Q: The target is an Ig-like domain-containing protein from Nocardiopsis: MKHKRSTFLTTALAAAATAALLHAQPAWADTSCLSVPTDPALSASGTHVSAGARNGCGALTVLWLVRLATPTQPRTIQERALPAGTEGTVHVDCRRTGTHSYQAVVWDPNMMFNRTSSTVTLTC

The starting nanobody, numbered sequentially along its chain, is: QVQLVESGGGSVQAGGSLRLSCAASGNITDNMVFGWFRQAPGKEREGVAALIPFIGRTYYADSVKGRFTVSLDNAKNTVYLQMNSLKPEDTALYYCAARDFLRDGFSGDERDYDYWGQGTQVTVSA

In silico complex, binder last:
């Protein structure tokens, strides 16, 4: 069972991203350190969509789980901070939402670099 | 696809200001990231600033922080780079570039950007 602590790290990301802008060189110089996120997948219980990534870089990065927009529903994003040298997952409750396309993205707060998963369609 | 046209380059004395414009047209999506790059003579092209409109974030290279500001006029699909307190080392050919944020940006540099303008020259004299 996945822990549900990831949502609190999202708020810390905004503050950390601001600090990174004060001192960071663009992460593009060290892109090999950041993993491609896993393709989004249903949890074992079928109640959540989850994706993960590893941050082997020396700076904070951000993991997103994106539920892509449809003609009737807007895009949504779940966010988790990945401190340097850590790994983690991000989750979204998908109960009773039906079929949607999802993509995971990990990105550098300096916005010069990102890695993306495949886009997958899941029915929850 | 997306077309980008820069304007506003020119010559200025050190300490002066210039405003570059990048008019974007074509199939512009909500996921577009806009970047400014520059290439000085004999140097590799480098990232200067980036803007992600859909999350409202901007980023700057350390060498330009506090002096340069990137912004977007959504009505005109035009990205601006306001350059203040210019130095001779800011002399370069400046490029506007764009990519879809949801497309993989594996290289972390200009190789991730799919659409490019032709560039506008900025010359800062001592």
């Amino acid at each position: 069972m996945k822990h549900k602590r990831s949502t609190f790290l999202t708020t810390a990301l905004a503050a950390a991203a601001t600090a990174a802008l004060l001192h960071a060189q663009p992460a593009w110089a060290d892109t090999s350190c950041l993993s491609v996120p896993t393709d989004p997948a249903l949890s074992a219980s079928g109640t959540h969509v989850s994706a993960g990534a590893r941050n082997g870089c020396g700076a904070l990065t951000v993991l997103w789980l994106v539920r892509l927009a449809t003609p009737t529903q807007p895009r949504t994003i779940q966010e988790r901070a990945l401190p340097a040298g850590t790994e983690g997952t991000v989750h979204v409750d998908c109960r009773r939402t039906g079929t949607h396309s999802y993509q995971a993205v990990v990105w550098d707060p300096n916005m010069m670099f990102n890695r993306t998963s495949s886009t997958v369609t899941l029915t929850c | 696809q997306v077309q980008l046209v820069e304007s506003g380059g020119g010559s200025v004395q050190a300490g002066g200001s210039l405003r570059l414009s990048c008019a974007a047209s074509g199939n512009i999506t909500d996921n577009m990231v806009f970047g400014w790059f520059r290439q000085a003579p004999g140097k590799e092209r480098e990232g200067v600033a980036a803007l992600i409109p859909f999350i409202g974030r901007t980023y700057y290279a350390d060498s330009v922080k506090g002096r340069f500001t990137v912004s977007l006029d959504n009505a005109k699909n035009t990205v601006y780079l306001q350059m203040n307190s210019l130095k001779p080392e800011d002399t370069a050919l400046y490029y506007c570039a764009a990519r879809d944020f949801l497309r993989d940006g594996f290289s972390g540099d200009e190789r991730d950007y799919d659409y490019w303008g032709q560039g506008t020259q900025v010359t800062v004299s001592a």

A: All structures and binding outcomes here are computational predictions, and none comes from an assay.

Q: The first candidate makes N31D in CDR1 and R103G in CDR3. Binder N31 hydrogen-bonds to target R75, and the backbone of binder R103 to target N114. What happens?

A: It is a poorer predicted binder, so the starting design remains the incumbent, the best so far. No reliable pose emerges to show new contacts. Aspartate might suit the target's arginine while glycine loosens the loop, but their effects cannot be separated.

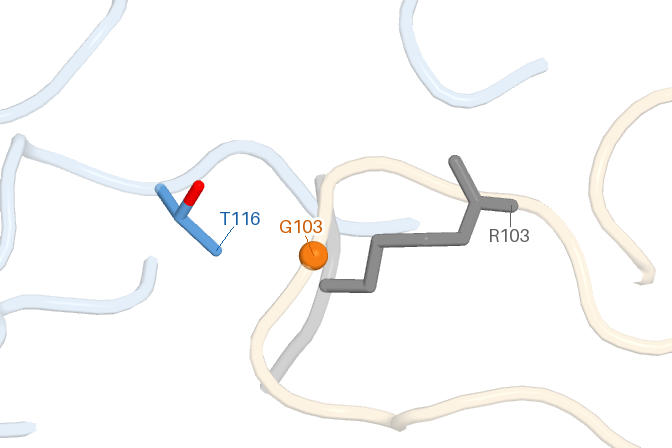
R103G is shown near target T116, with the old side chain gray, the new one orange and target residues blue. Throughout, dashed lines are the polar contacts of just the one model drawn; only those that persist from model to model count as bonds in the text.

Q: What about F106W alone? This CDR3 phenylalanine only grazes target T31 and F113.

A: The edit is predicted to be harmful. The binder cannot be placed with confidence, but the larger indole may be hard to accommodate here.

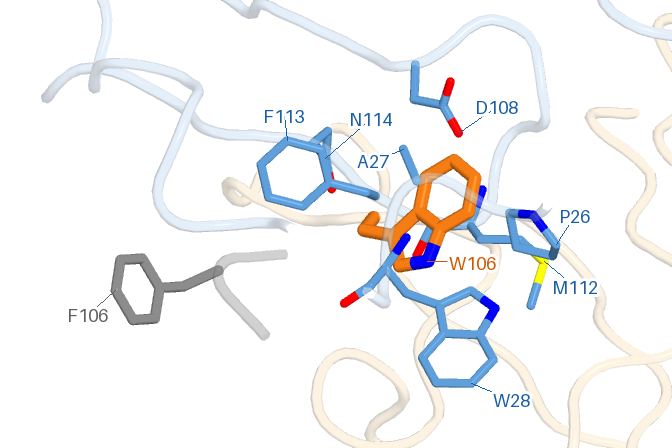
F106W is overlaid on the incumbent's pose near target W28, M112 and F113.

Q: Suppose F106W comes with T58I and S107V. Binder T58, in CDR2, has no lasting target contact, and S107, in CDR3, brushes target W28.

A: Predicted affinity is lower than the incumbent's, and the pose is uncertain. The added hydrophobic, branched side chains do not rescue the tryptophan design, though their individual effects are unknown.

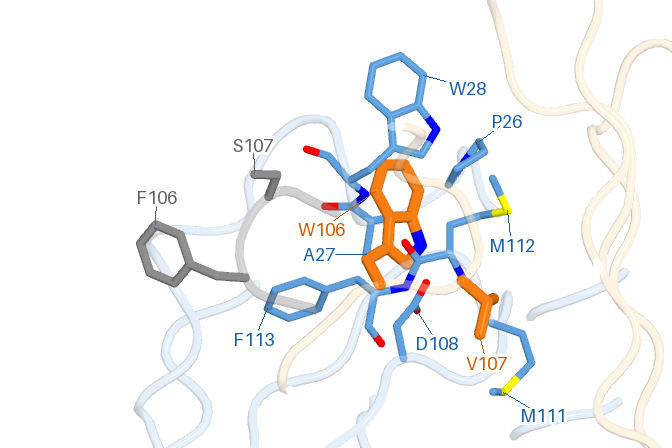
F106W and S107V are overlaid on the incumbent's pose near target W28, M112 and F113.

Q: How does R103G fare with F106Y? The old residues supply the backbone bond to target N114 and the light contact with target T31 and F113.

A: The calculation strongly disfavors the pair and gives no dependable pose. A more flexible backbone and an enlarged ring could each unsettle CDR3, but neither edit can take the blame alone.

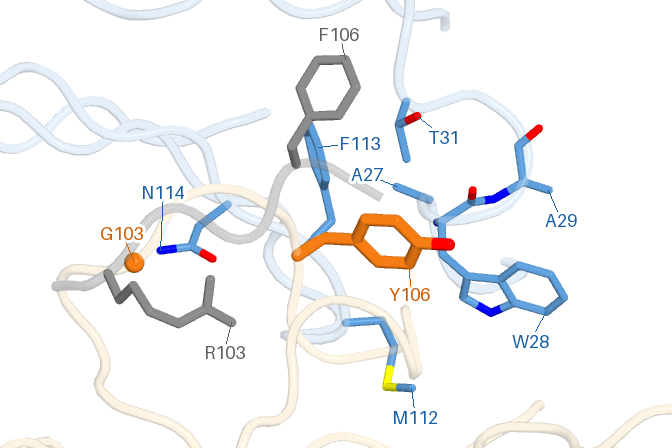
F106Y and R103G are overlaid on the incumbent's pose near target T31, F113 and N114.

Q: Next are D104W, S107Y and G108M in CDR3. Binder D104 lies against target R115, forms a salt bridge with it and hydrogen-bonds to target T116. The other two skim target W28, with binder G108 also grazing target M112.

A: This is a much poorer predicted binder, with unresolved contacts. Tryptophan cannot pair charges with arginine, and three larger side chains may crowd the loop.

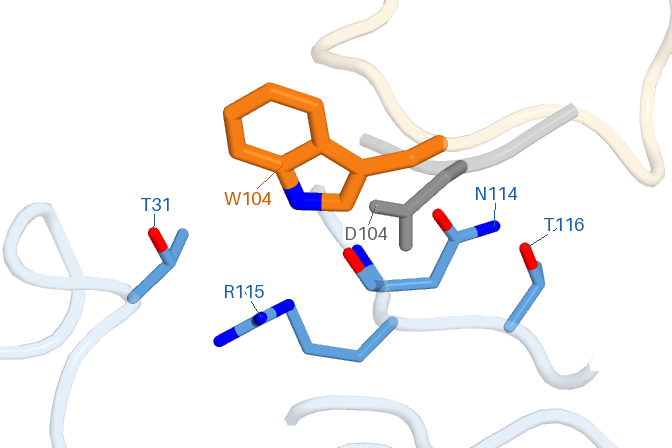
D104W is shown with target N114, R115 and T116.

Q: And Y59L with G105D? In CDR2, Y59 rests on target P109 and N110 and hydrogen-bonds to the proline's backbone. In CDR3, G105 bonds backbone to backbone with target N114.

A: Predicted affinity is far lower, and no clear pose forms. Leucine lacks tyrosine's hydroxyl, and aspartate may not fit where glycine brings the two backbones together.

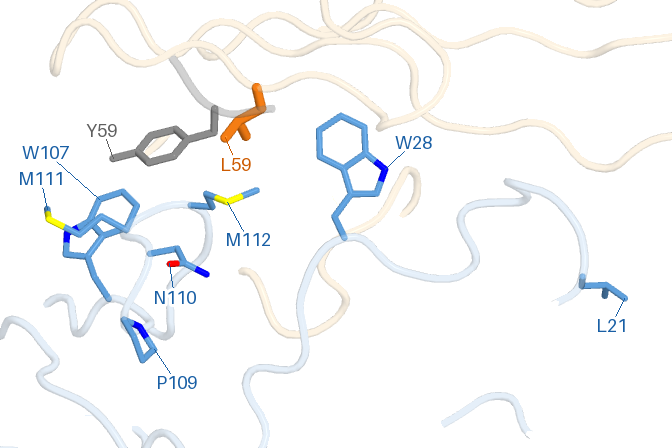
Y59L is shown with target W107, P109 and N110.

Q: What if Y59R replaces that tyrosine, alongside F101L? In CDR3, F101 sits against target W64, W107 and N114, and its backbone bonds to that asparagine.

A: The pair is predicted to be harmful. Without a trustworthy pose the reason is a guess, but leucine may cover the target's tryptophans less well than a flat ring does.

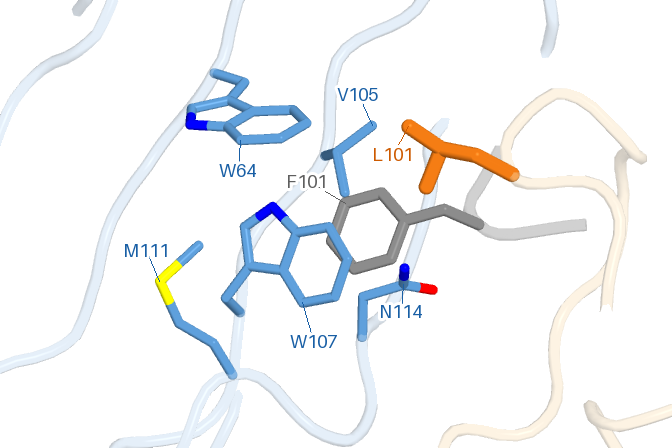
F101L is shown with target W64, W107 and N114.

Q: Another candidate combines F101I and D104Y, changing the ring on those tryptophans and the acid paired with target R115. How does it compare?

A: It is a poorer predicted binder, and its placement is uncertain. Losing aromatic packing, the salt bridge or both could account for that.

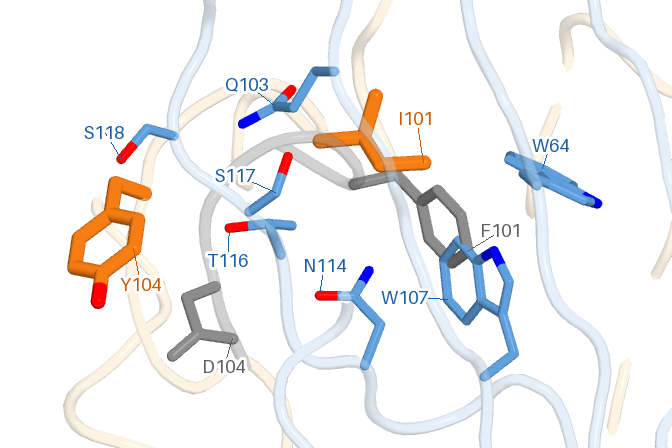
F101I and D104Y are shown with target W64, W107 and T116.

Q: What about S107G and D109S in CDR3? Binder S107 only brushes target W28, and binder D109 has no persistent contact.

A: The calculation disfavors them and settles on no reliable pose. Such sparse contacts do not explain the result, although glycine might make the loop too mobile.

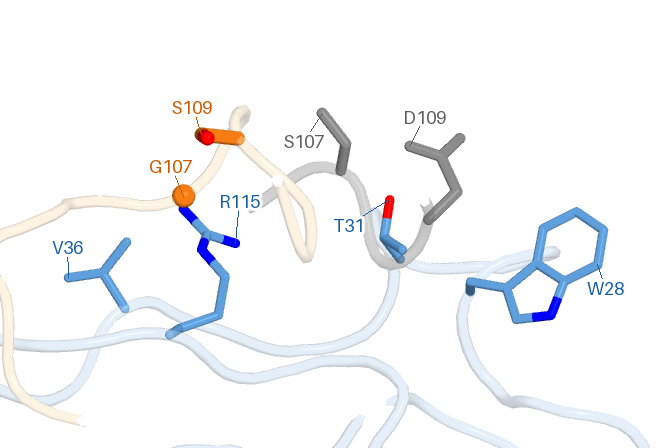
S107G and D109S are overlaid on the incumbent's pose near target W28, T31 and R115.

Q: And L102Q alone? This CDR3 leucine hydrogen-bonds through its backbone to target Q103.

A: It is predicted to be harmless but no real help, so the starting design stays. The pose shifts, the glutamine bonds to target T119, and binder F101 gains a backbone bond to target T116. Gains and losses may simply balance.

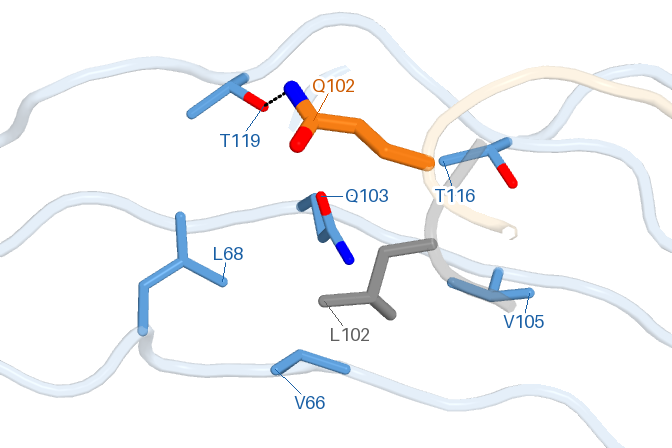
L102Q is shown with target Q103, T116 and T119.

Q: What does D109S do by itself, given that this aspartate has no stable target partner?

A: Predicted affinity is higher, and this becomes the incumbent. The pose shifts, but the serine has no stable partner either, so the benefit is presumably indirect, through charge or loop shape. The comparison also points to S107G as the liability in the earlier pair.

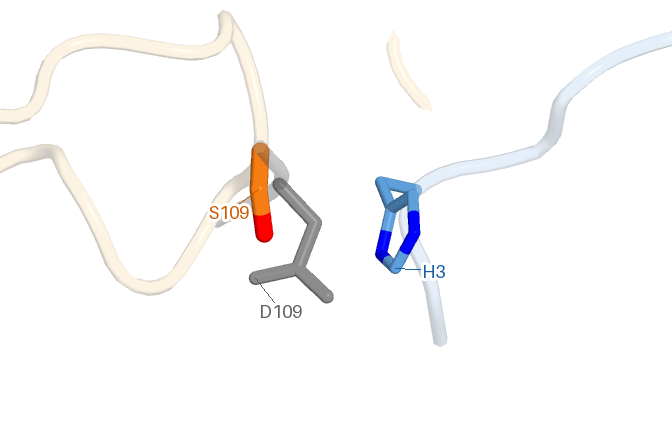
D109S is shown near target H3, with the old binder overlaid on the new pose.

Q: From there come R57Y and Y59F in CDR2, plus S109G. Binder R57 grazes target P109, while binder Y59 bonds to that proline's backbone and rests on it and target M112. Binder S109 makes no lasting contact.

A: The candidate is disfavored by the calculation, with no dependable pose. Phenylalanine cannot make the hydroxyl's hydrogen bond, which may matter, but the lost arginine or added glycine could also contribute.

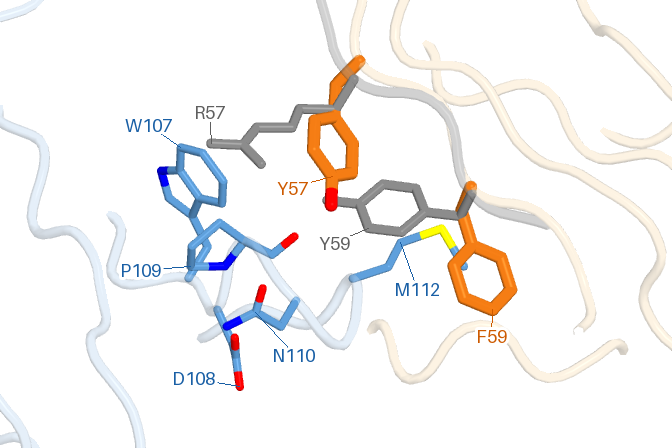
Y59F and R57Y are overlaid on the incumbent's pose near target W107, P109 and M112.

Q: How about R57G, F101M and G108A? Binder R57 and G108 lightly touch target P109 and M112, respectively, and binder F101 still meets target W64, W107 and N114.

A: Predicted affinity is lower, and the new contacts are unresolved. Leucine, isoleucine and methionine at binder position 101 all appear in poorer candidates, suggesting that the ring matters, though each comes with other edits.

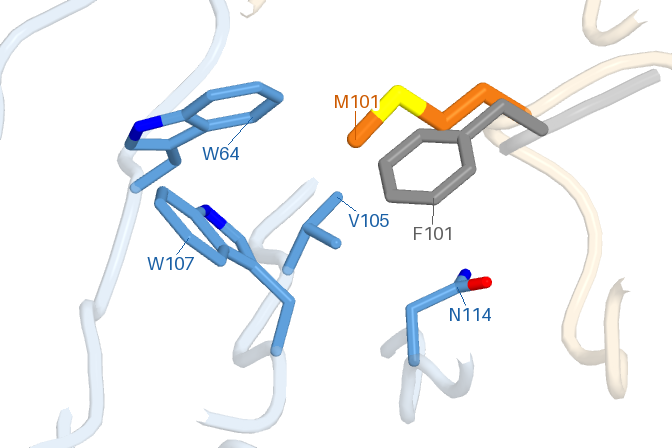
F101M is shown with target W64, W107 and N114.

Q: Next are R99K and F106G in CDR3. In the incumbent, R99 only skims target N114, while F106 leans on target M112 and bonds through its backbone to target N114.

A: The modelled interface improves greatly, and both edits join D109S in the incumbent. In a shifted pose, binder K99 hydrogen-bonds to target N114, and the backbone of binder G106 to target R115. Binder A50 and I52 gain packing on target W107, and binder F54 trades target W64 for V66. Binder N31 loses its bond to target R75, and binder I55 leaves target W107. Removing the ring may let CDR3 settle differently, consistent with the poorer tryptophan and tyrosine candidates, but lysine may share the credit.

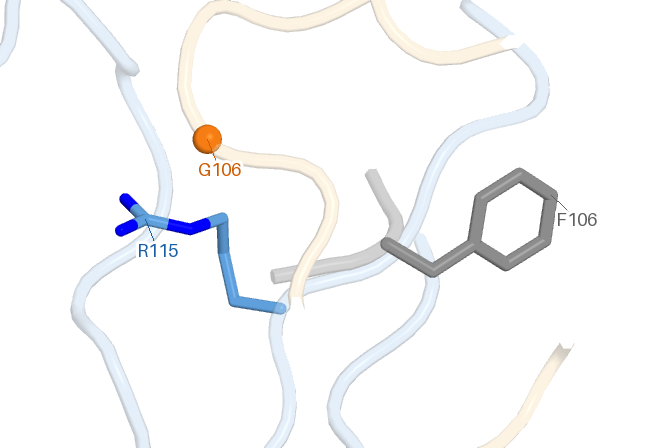
F106G is shown near target R115, with the old binder overlaid on the new pose.

Q: What follows from Y59T, S107G and E110L? Binder Y59 now rests on target W107 and P109, binder S107 brushes target T31 and S32, and E110 in CDR3 has no regular contact.

A: This is a better predicted binder, and all three edits carry forward. Binder T59 sits against target N110 and bonds to its backbone. The new glycine grazes target T31, S32 and F113 through R115, while the leucine finds no steady partner.

The pose moves again, bringing framework F37 onto target M112 and F113, and binder I52 onto target M111. Binder A50 leaves target W107, and binder F54 loses its packing on target V66 and its backbone bond to target R75. A compact residue that retains a hydroxyl may permit this seating, though no edit is isolated. S107G, apparently harmful earlier, may depend on its setting.

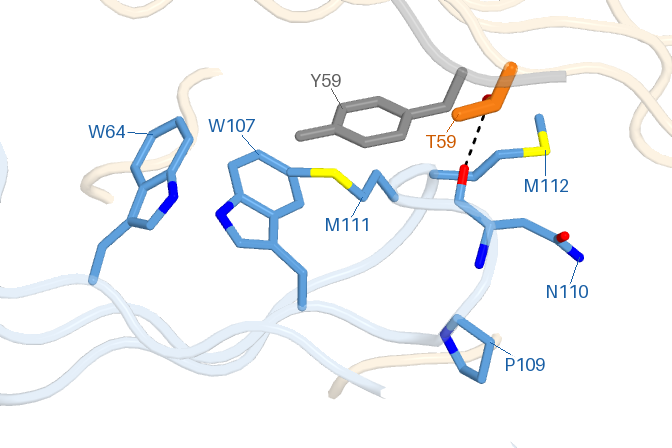
Y59T is shown with target W107, P109 and N110.

Q: And F54L, R57H and K99G? In CDR2, F54 lies on target R75 and I77, and R57 forms a salt bridge with target E79 and touches target M111. Binder K99 bonds to target N114.

A: The modelled interface deteriorates sharply, so the incumbent stays. In a shifted pose, the leucine meets target W64, R75 and I77. The histidine rests on target W107 and P109, bonding to the proline's backbone, and the glycine has no stable contact. Binder I55 and L102 gain target W107 and V66, respectively, but binder V33 loses target W107, and binder F37 loses target M112 and F113. The gains probably cannot repay the lost packing, salt bridge and lysine bond.

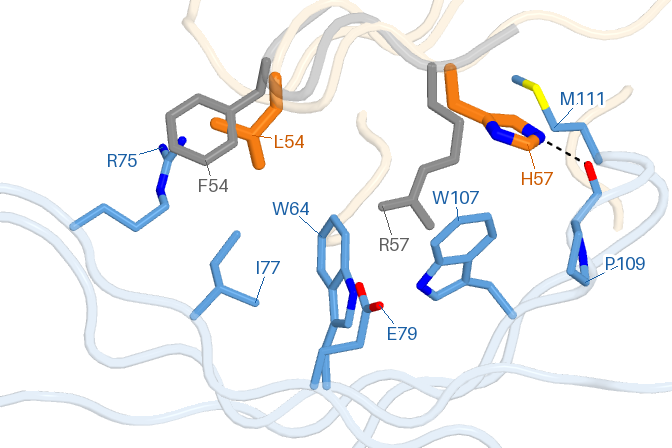
F54L and R57H are shown with target W64, R75, I77, E79 and P109.

Q: Which design is best overall?

A: It carries Y59T, R99K, F106G, S107G, D109S and E110L, and is a far better predicted binder than the start, with a confidently modelled interface: QVQLVESGGGSVQAGGSLRLSCAASGNITDNMVFGWFRQAPGKEREGVAALIPFIGRTTYADSVKGRFTVSLDNAKNTVYLQMNSLKPEDTALYYCAAKDFLRDGGGGSLRDYDYWGQGTQVTVSA

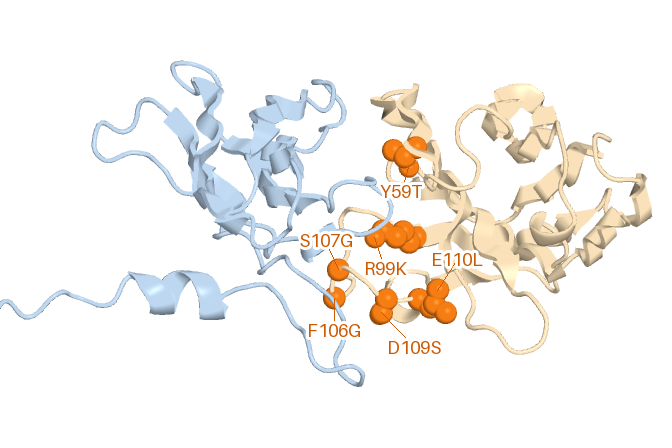
The final complex shows the target in pale blue and the binder in pale orange, with side chains that differ from the start as orange spheres.

Q: What does this target want from a binder?

A: The predictions favor hydrophobic cover for target W64 and W107, supplied by an aromatic F101 with V33, I52 and I55 on the binder. Binder F37 and Y113 cover target M112 and F113, and binder F54 lies on target R75 and I77.

Around that packing, they favor matched polar groups: an acid at binder 104 for target R115, arginine at binder 57 for target E79, lysine at binder 99 for target N114, and a small hydroxyl residue at binder 59 for the backbone of target N110. CDR3 also bonds to the target through its backbone, and seems best served by glycines at 105 and 106 and serine at 109.

The calculations disfavor enlarging binder 106, as well as candidates that remove the F101 ring, the D104 charge or G105, or put glycine at binder 99 or 103. Most of these preferences come from combined edits, so they are less certain for any one position.